The target is a DNA-binding protein of the histone family, and the sequence used here may be one domain of it.

Target sequence: MFNFLKGNKQMATATKIEASDIVKVDSEVLIERMVAISPNIVGKLPDRRMQAIVRTAMRALAEEVHAHDAGGLQVAGLGRINIRQVETEKNGTPNTVKRIILKPAKPKA

The starting design is a 71-residue minibinder: SSSSSIIEYIVEAEKDGKKIKATKTEKAGENGKDAIMELLSQVISELFPDFFAKIIKAVAGDSDDDDDDDS

Co-folded model of the target and the binder:
């Protein structure tokens, strides 16, 4: 009776590019990238101020994402963040999965 | 005490045909904001690096090199 659900061949074309490798990126790394992209903007502020601005902005974004179980966030300068949270089980253990999907789409009016 | 629930954060992004997926697992009720911040920072720095320059402009003002009349 329950075995007929084994053929869960969803036509999901999920591309896994994640190599189970996550690198911590702090504010110094972010500033180096900004210098590479727009040197004119980064050299105008003290390093402490730039680090604080970036750190604060990323924290605020993370808090908004954390506060939502589902939905979309329109983030100026970035695009859209879609949030989905589902309850699931992993080897019989309760597990919550929160998916945060960033799309570089321009908002359409 | 509460059973050890697990929460898995998955940040995914796709831009110009490039896809990145970053994940982190935490115990429920711990450091969720920090985990999301780490994952977002990683993914954004890879695919949306100009976003940080835009943040600086938005917070520090448009003319970040305007010769202000400070005394």

The site combines an exposed strand with a largely hydrophobic helical surface. The binder's first strand pairs with target residues T96 to L102, while its two helices rest against target residues including V54, M58, A62 and L78. All structures and outcomes here are computed, so every verdict on binding is a prediction from a modeled interface rather than a measurement.

Mutations are always in the binder, and each variant is compared with the parent sequence, the best design up to that point.

## Variant 1

Binder I44, in the first helix, touches target M58, L78 and L102. In the second helix, K54 touches target G77 and K57 has no steady partner. Do I44→F, K54→E and K57→R damage the interface?

Yes, predicted binding suffers. The pose shifts and F44 adds target L61, but E54 loses target G77 and R57 only grazes the surface. Either the lost lysine contact or the larger ring could be responsible.

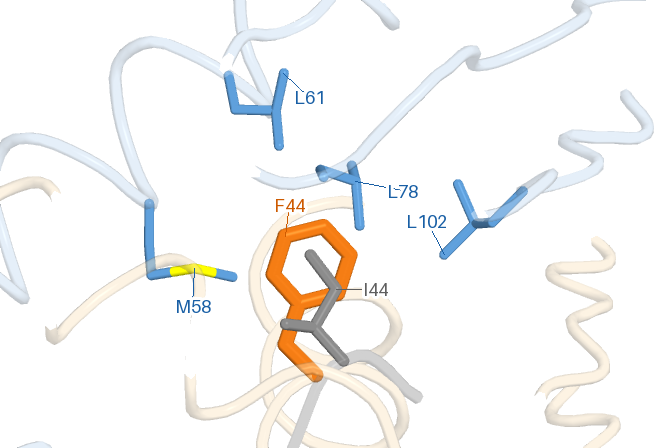
I44→F, with the old side chain gray, the new one orange, and target M58, L61, L78 and L102 blue. Here and below, any dashes link polar atoms that lie close in one sampled model; the text follows the consensus of the predictions, so the two can differ.

## Variant 2

In the second helix, F52 rests on target V54 and M58, while neither its neighbor A53 nor first-helix S45 has a lasting contact. How is binding affected by S45→A, F52→L and A53→V?

Positively, in the prediction, and this becomes the parent sequence. In a shifted pose, L52 meets target L30, M34 and M58, V53 meets target M34, I37, S38 and I41, and the A45 backbone hydrogen-bonds to target R33. Covering this additional hydrophobic patch probably helps, though no single mutation can be credited.

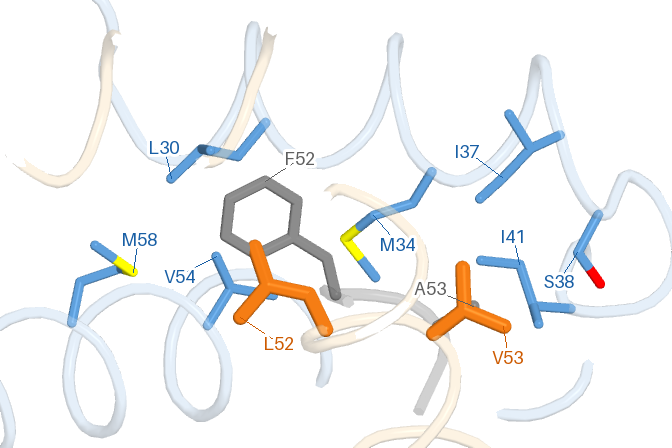
F52→L and A53→V among target L30, M34, I37, S38, I41, V54 and M58.

## Variant 3

Binder A45 bonds to target R33, D50 grazes target I37, and L52 sits against target L30, M34 and M58. Does binding rise after the helix mutations A45→G, D50→Y and L52→V?

No, it is predicted to fall. G45 keeps the backbone bond and Y50 leans on target I37, but V52 trades target M58 for V54. Glycine and valine both favor helices less than the residues they replace, which may loosen this region.

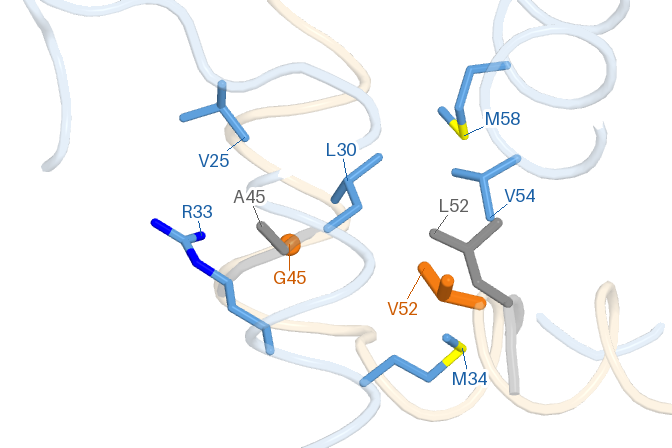
L52→V and A45→G near target L30, R33, M34, V54 and M58.

## Variant 4

On the first strand, E8 pairs with target T96 and K98, and E12 forms a salt bridge with target R99. First-helix I36 touches target A62, V65, H66 and I100. If E8→D, E12→K and I36→L were the only differences, would binding remain the same?

No, predicted binding would drop sharply. No reliable bound arrangement emerges, so contacts cannot explain the loss. Repulsion between K12 and target R99 is one possibility.

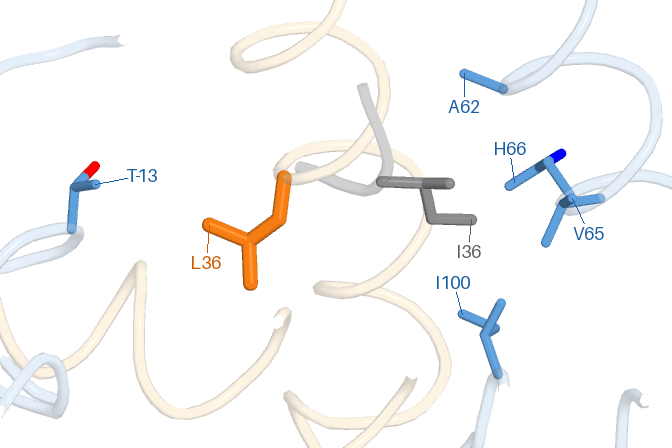
I36→L, overlaid on the parent's pose, beside target A62, V65, H66 and I100.

## Variant 5

In the first helix, M37 lies along target R55, M58, R59 and A62, and I44 touches target M58 and L102. The binder's terminal S1 is free. Would you keep or drop a variant with S1→N, M37→F and I44→V?

Either way, predicted binding hardly shifts, and the parent sequence stays. F37 loses target R55 and V44 loses target L102, while binder D34 gains a salt bridge to target R59. The losses may be minor or compensated.

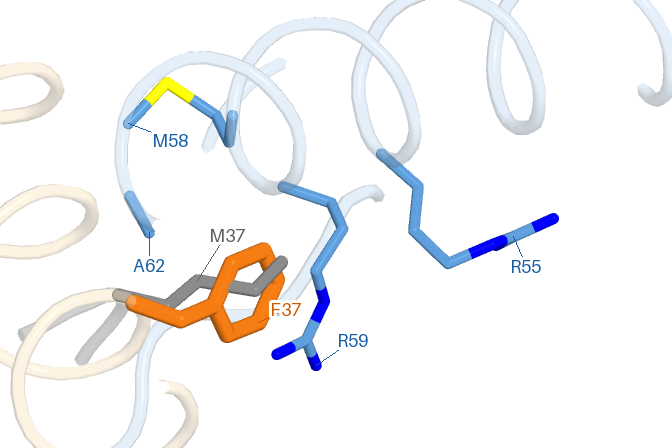
M37→F beside target R55, M58, R59 and A62.

## Variant 6

Strand residue V11 touches target I100, E12 pairs its charge with target R99, and first-helix L40 nestles against target L61, A62 and L102. Does a variant with V11→I, E12→D and L40→K outperform the parent sequence?

No, it is predicted to underperform badly, with no dependable placement on the target. Burying a lysine charge among hydrophobic side chains is a plausible cause, although the strand mutations may contribute.

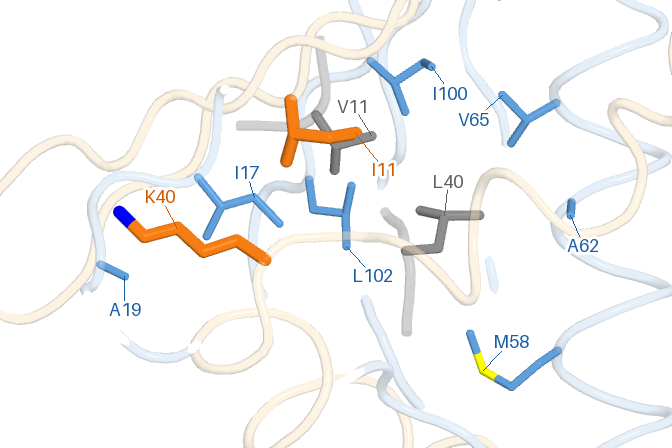
L40→K and V11→I, overlaid on the parent's pose, near target M58, A62, V65, I100 and L102.

## Variant 7

First-strand K15 rests on target P104. In the helices, V43 only brushes target L102, as D50 does target I37. Do K15→F, V43→Y and D50→V harm the interface?

Yes, binding is expected to suffer greatly. The modeled complex is too uncertain to show why. The bulky new rings might crowd the interface or disturb the binder's own fold.

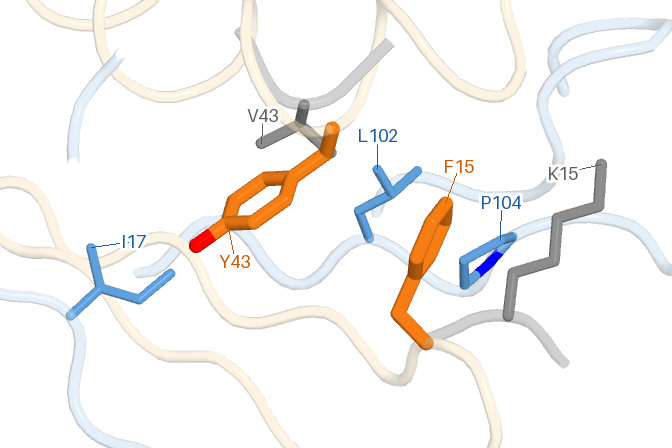
K15→F and V43→Y with target I17, L102 and P104.

## Variant 8

Binder E8 makes backbone bonds to target T96 and K98, M37 touches target R55, M58, R59 and A62, and D64 in the binder's tail has no steady partner. How do E8→A, M37→P and D64→H affect binding?

Negatively, by prediction. A8 preserves the strand pairing, but P37 retains only target A62, and binder K33 loses target E63 and H66. Proline lacks the backbone hydrogen that a helix needs and probably distorts the first helix.

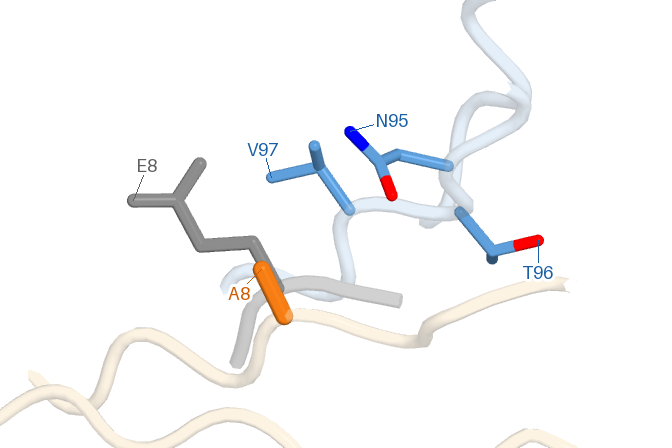
E8→A beside target N95, T96 and V97.

## Variant 9

Binder V43 skims target L102. In the second helix, V53 covers target M34, I37, S38 and I41, and I56 fits among target M34, I41, L45, M50 and I53. Does binding rise after V43→E, V53→F and I56→L?

No, predicted binding falls steeply, and no trustworthy complex results. Phenylalanine may be too large for the space valine fills, but its effect cannot be separated from the others.

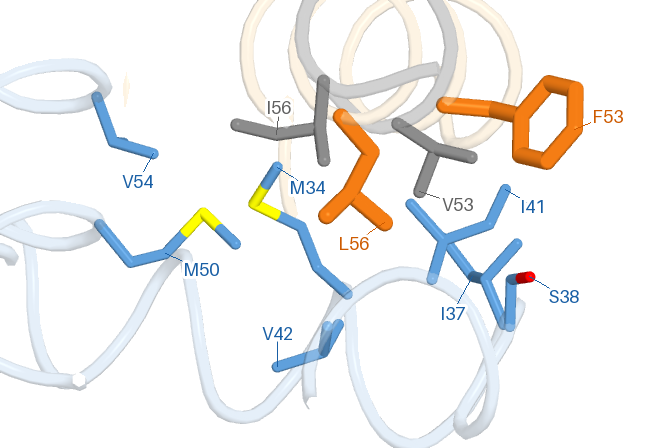
I56→L and V53→F among target M34, I37, S38, I41 and M50.

## Variant 10

Strand residue I6 pairs with target T96, M37 touches target R55, M58, R59 and A62, and second-helix A60 meets target K44 and L45. With only I6→T, M37→Q and A60→L, would binding remain the same?

Yes, predicted binding is about level, so the parent sequence stays. T6 adds hydrogen bonds to target P94 and N95, Q37 loses only target R55, and L60 keeps alanine's partners. Position 37 appears to accept a long polar side chain.

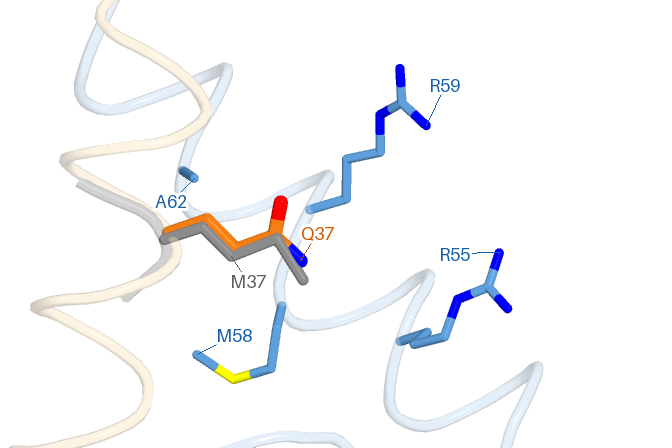
M37→Q beside target R55, M58, R59 and A62.

## Variant 11

Strand residue I10 lies against target V97 and R99, L40 against target L61, A62 and L102, and I56 in the patch around target I41 and M50. Would you keep a variant with I10→F, L40→D and I56→L?

Drop it; predicted binding suffers severely and no credible pose remains. Both variants that put a charge at position 40 fare very poorly, suggesting it must be hydrophobic. Yet so do both carrying I56→L, which leaves the blame uncertain.

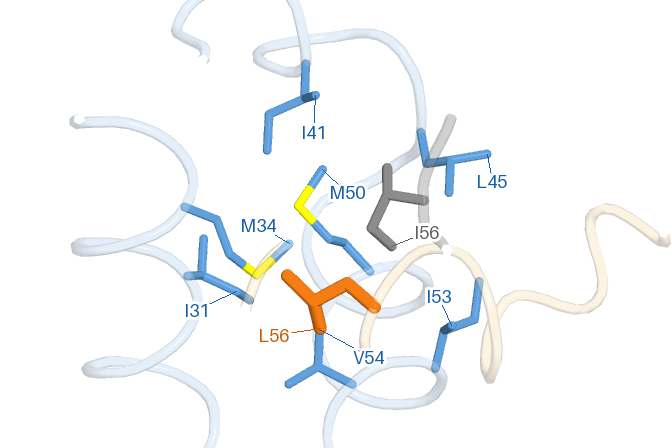
I56→L, overlaid on the parent's pose, among target M34, I41, L45, M50 and I53.

## Variant 12

Binder I10 touches target V97 and R99, second-strand I20 has no steady partner, and V53 covers the patch around target M34 and I37. Does a variant with I10→E, I20→Y and V53→A outperform the parent sequence?

No, it underperforms in the prediction. E10 forms a salt bridge with target R99, but binder E12 loses its own, and the contact with target V97 disappears. A53 scarcely reaches its patch. Reduced hydrophobic packing at both places is the likely cost.

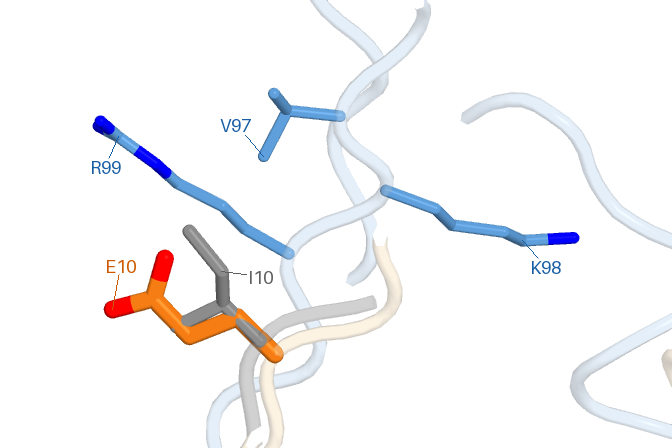
I10→E beside target V97, K98 and R99.

## Variant 13

Loop residue S4 has no lasting contact, E8 pairs with target T96 and K98, and second-helix F51 rests on target V75, G77 and L78. Do S4→N, E8→T and F51→Y damage the interface?

No, they are predicted to benefit binding, and this becomes the parent sequence. T8 keeps the pairing and adds a hydrogen bond to target N95, while binder I6 gains target T93 and P94. Y51 keeps the ring's partners and N4 stays free. Threonine favors strands and may steady the pairing, though its effect is not isolated.

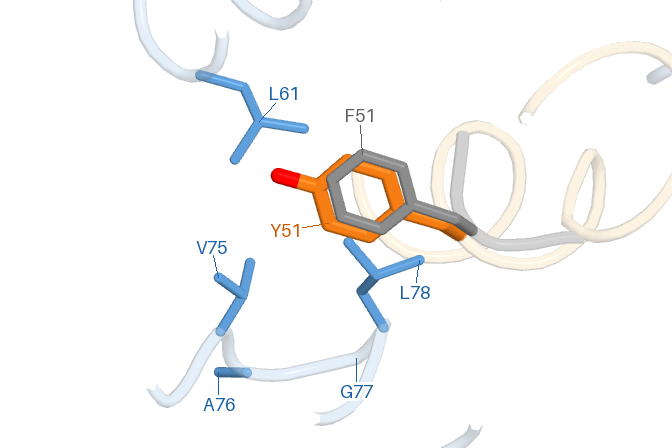
F51→Y near target L61, V75, A76, G77 and L78.

## Variant 14

On the second strand, T25 grazes target E18 and E26 has no steady partner. Binder V53 covers target M34, I37 and S38. How is binding affected by T25→R, E26→S and V53→S?

Negatively, according to the model. Neither new strand residue engages the target, and S53 makes only faint contact. As with alanine, a small side chain probably leaves this patch underfilled.

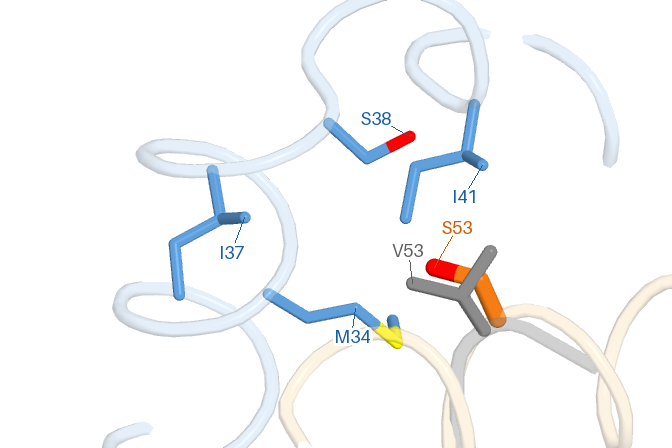
V53→S among target M34, I37, S38 and I41.

## Variant 15

Loop residue S5 touches target P94, I10 touches target V97 and R99, and first-helix S41 touches target V25. Does binding rise after S5→R, I10→V and S41→V?

No, it is computed to fall. V41 adds target L30 and M58, but V10 no longer reaches target V97, and binder L52 and I56 lose target M58 and L45, respectively. The added packing may come at its neighbors' expense.

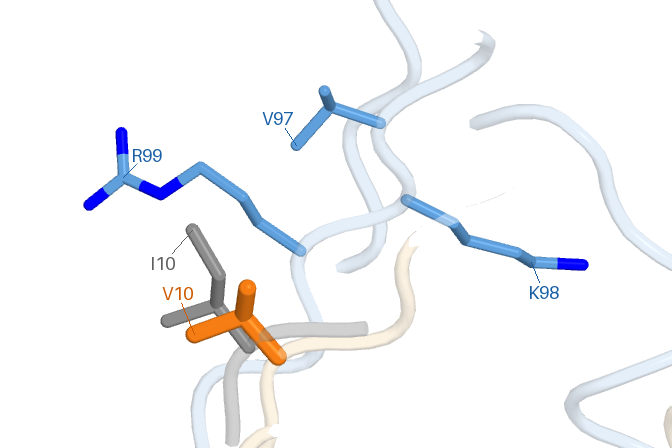
I10→V beside target V97, K98 and R99.

## Variant 16

Binder E12 forms its salt bridge with target R99, Y51 covers target V75, G77 and L78, and K54 hydrogen-bonds to the backbone of target G77. Would binding remain the same with E12→Y, Y51→V and K54→D?

No, it would be expected to decrease. Y12 keeps the strand pairing without the salt bridge, V51 retains only target L78, and D54 disengages. All three losses plausibly contribute, and the last echoes glutamate at position 54.

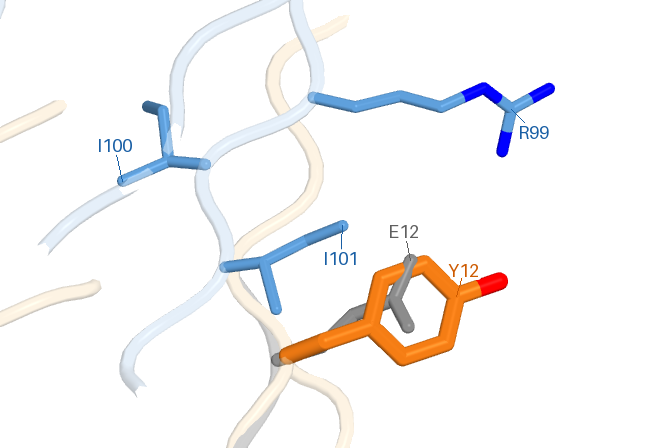
E12→Y beside target R99, I100 and I101.

## Variant 17

Binder S5 touches target P94, M37 lies along target R55, M58, R59 and A62, and A60 meets target K44 and L45. Would you keep or drop a variant with S5→P, M37→Q and A60→L?

Either would do; predicted binding holds, and the parent sequence stays. P5 and L60 keep the same partners, while Q37 gives up target R55 and hydrogen-bonds to target R59. Positions 37 and 60 again look tolerant.

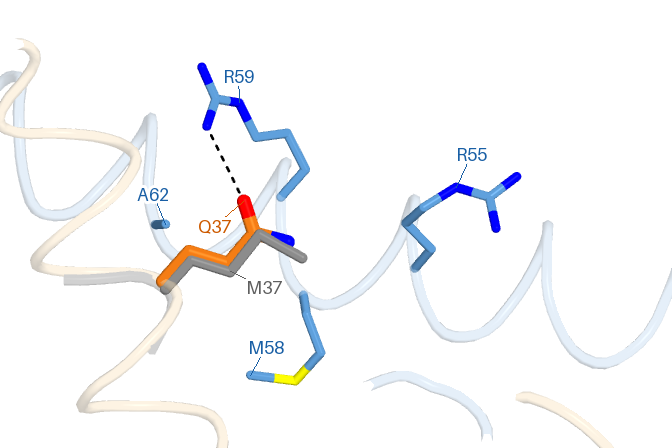
M37→Q with target R55, M58, R59 and A62.

## Variant 18

Binder I10 touches target V97 and R99, first-helix E46 forms a salt bridge with target R33, and A60 meets target K44 and L45. Does a variant with I10→Q, E46→Q and A60→L outperform the parent sequence?

No, its predicted binding is weaker. Q10 loses target V97, and both Q46 and binder A45 let go of target R33. Since L60 keeps its contacts and appears in two neutral variants, the glutamines are the likelier cause.

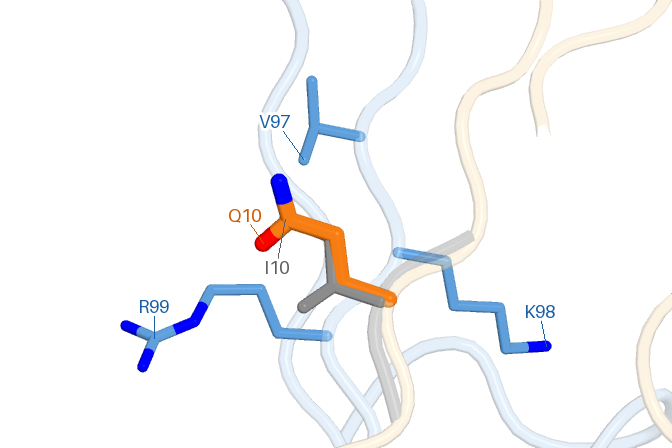
I10→Q beside target V97, K98 and R99.

## Variant 19

Strand residue I7 touches target T96, Y51 covers target V75, G77 and L78, and tail residue D66 brushes target K44 and L45. Do I7→T, Y51→F and D66→A damage the interface?

No, binding is predicted to hold, and the parent sequence stays. T7 and F51 keep the same partners, although binder K54 loses its hydrogen bond to target G77. The ring at 51 seems to matter more than its hydroxyl, which points tentatively to E8→T for the gain in variant 13.

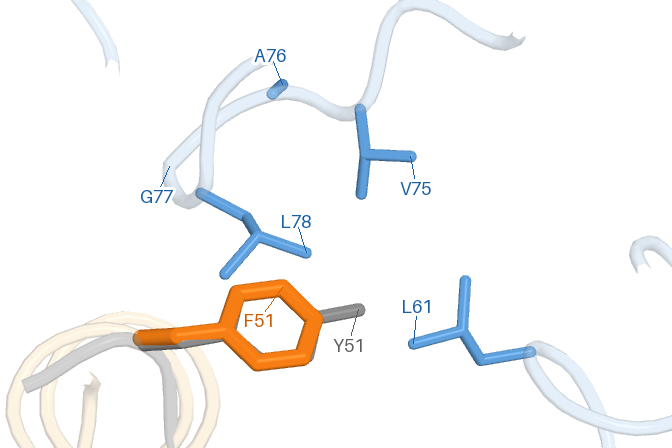
Y51→F near target L61, V75, A76, G77 and L78.

## What the target wants

The best design by predicted binding is variant 13, which carries S4→N, E8→T, S45→A, F51→Y, F52→L and A53→V relative to the start.

Final sequence: SSSNSIITYIVEAEKDGKKIKATKTEKAGENGKDAIMELLSQVIAELFPDYLVKIIKAVAGDSDDDDDDDS

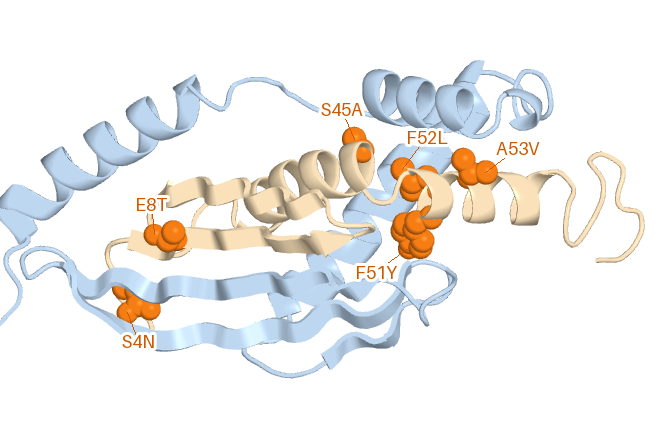
The final complex, with the target pale blue, the binder pale orange and side chains that differ from the start as orange spheres.

Because the mutations come in groups, preferences at single positions are inferences. The predictions favor a binder strand paired with target P94 to L102, with threonine at 8 bonding to target N95, isoleucine at 10 reaching target V97, and glutamate at 12 facing target R99.

In the binder's helices, they favor hydrophobic I36 and L40 against the surface around target A62, an aromatic ring at 51, and medium-sized aliphatic L52, V53 and I56 around target M34. At the margins, E46 complements target R33 and K54 reaches target G77. Binder positions 37 and 60 allow some variety.

The predictions disfavor a charge at binder position 40, proline at 37, an acid at 54, and replacements at 10 that lose target V97. At 53, they favor valine over both smaller side chains and a bulky ring.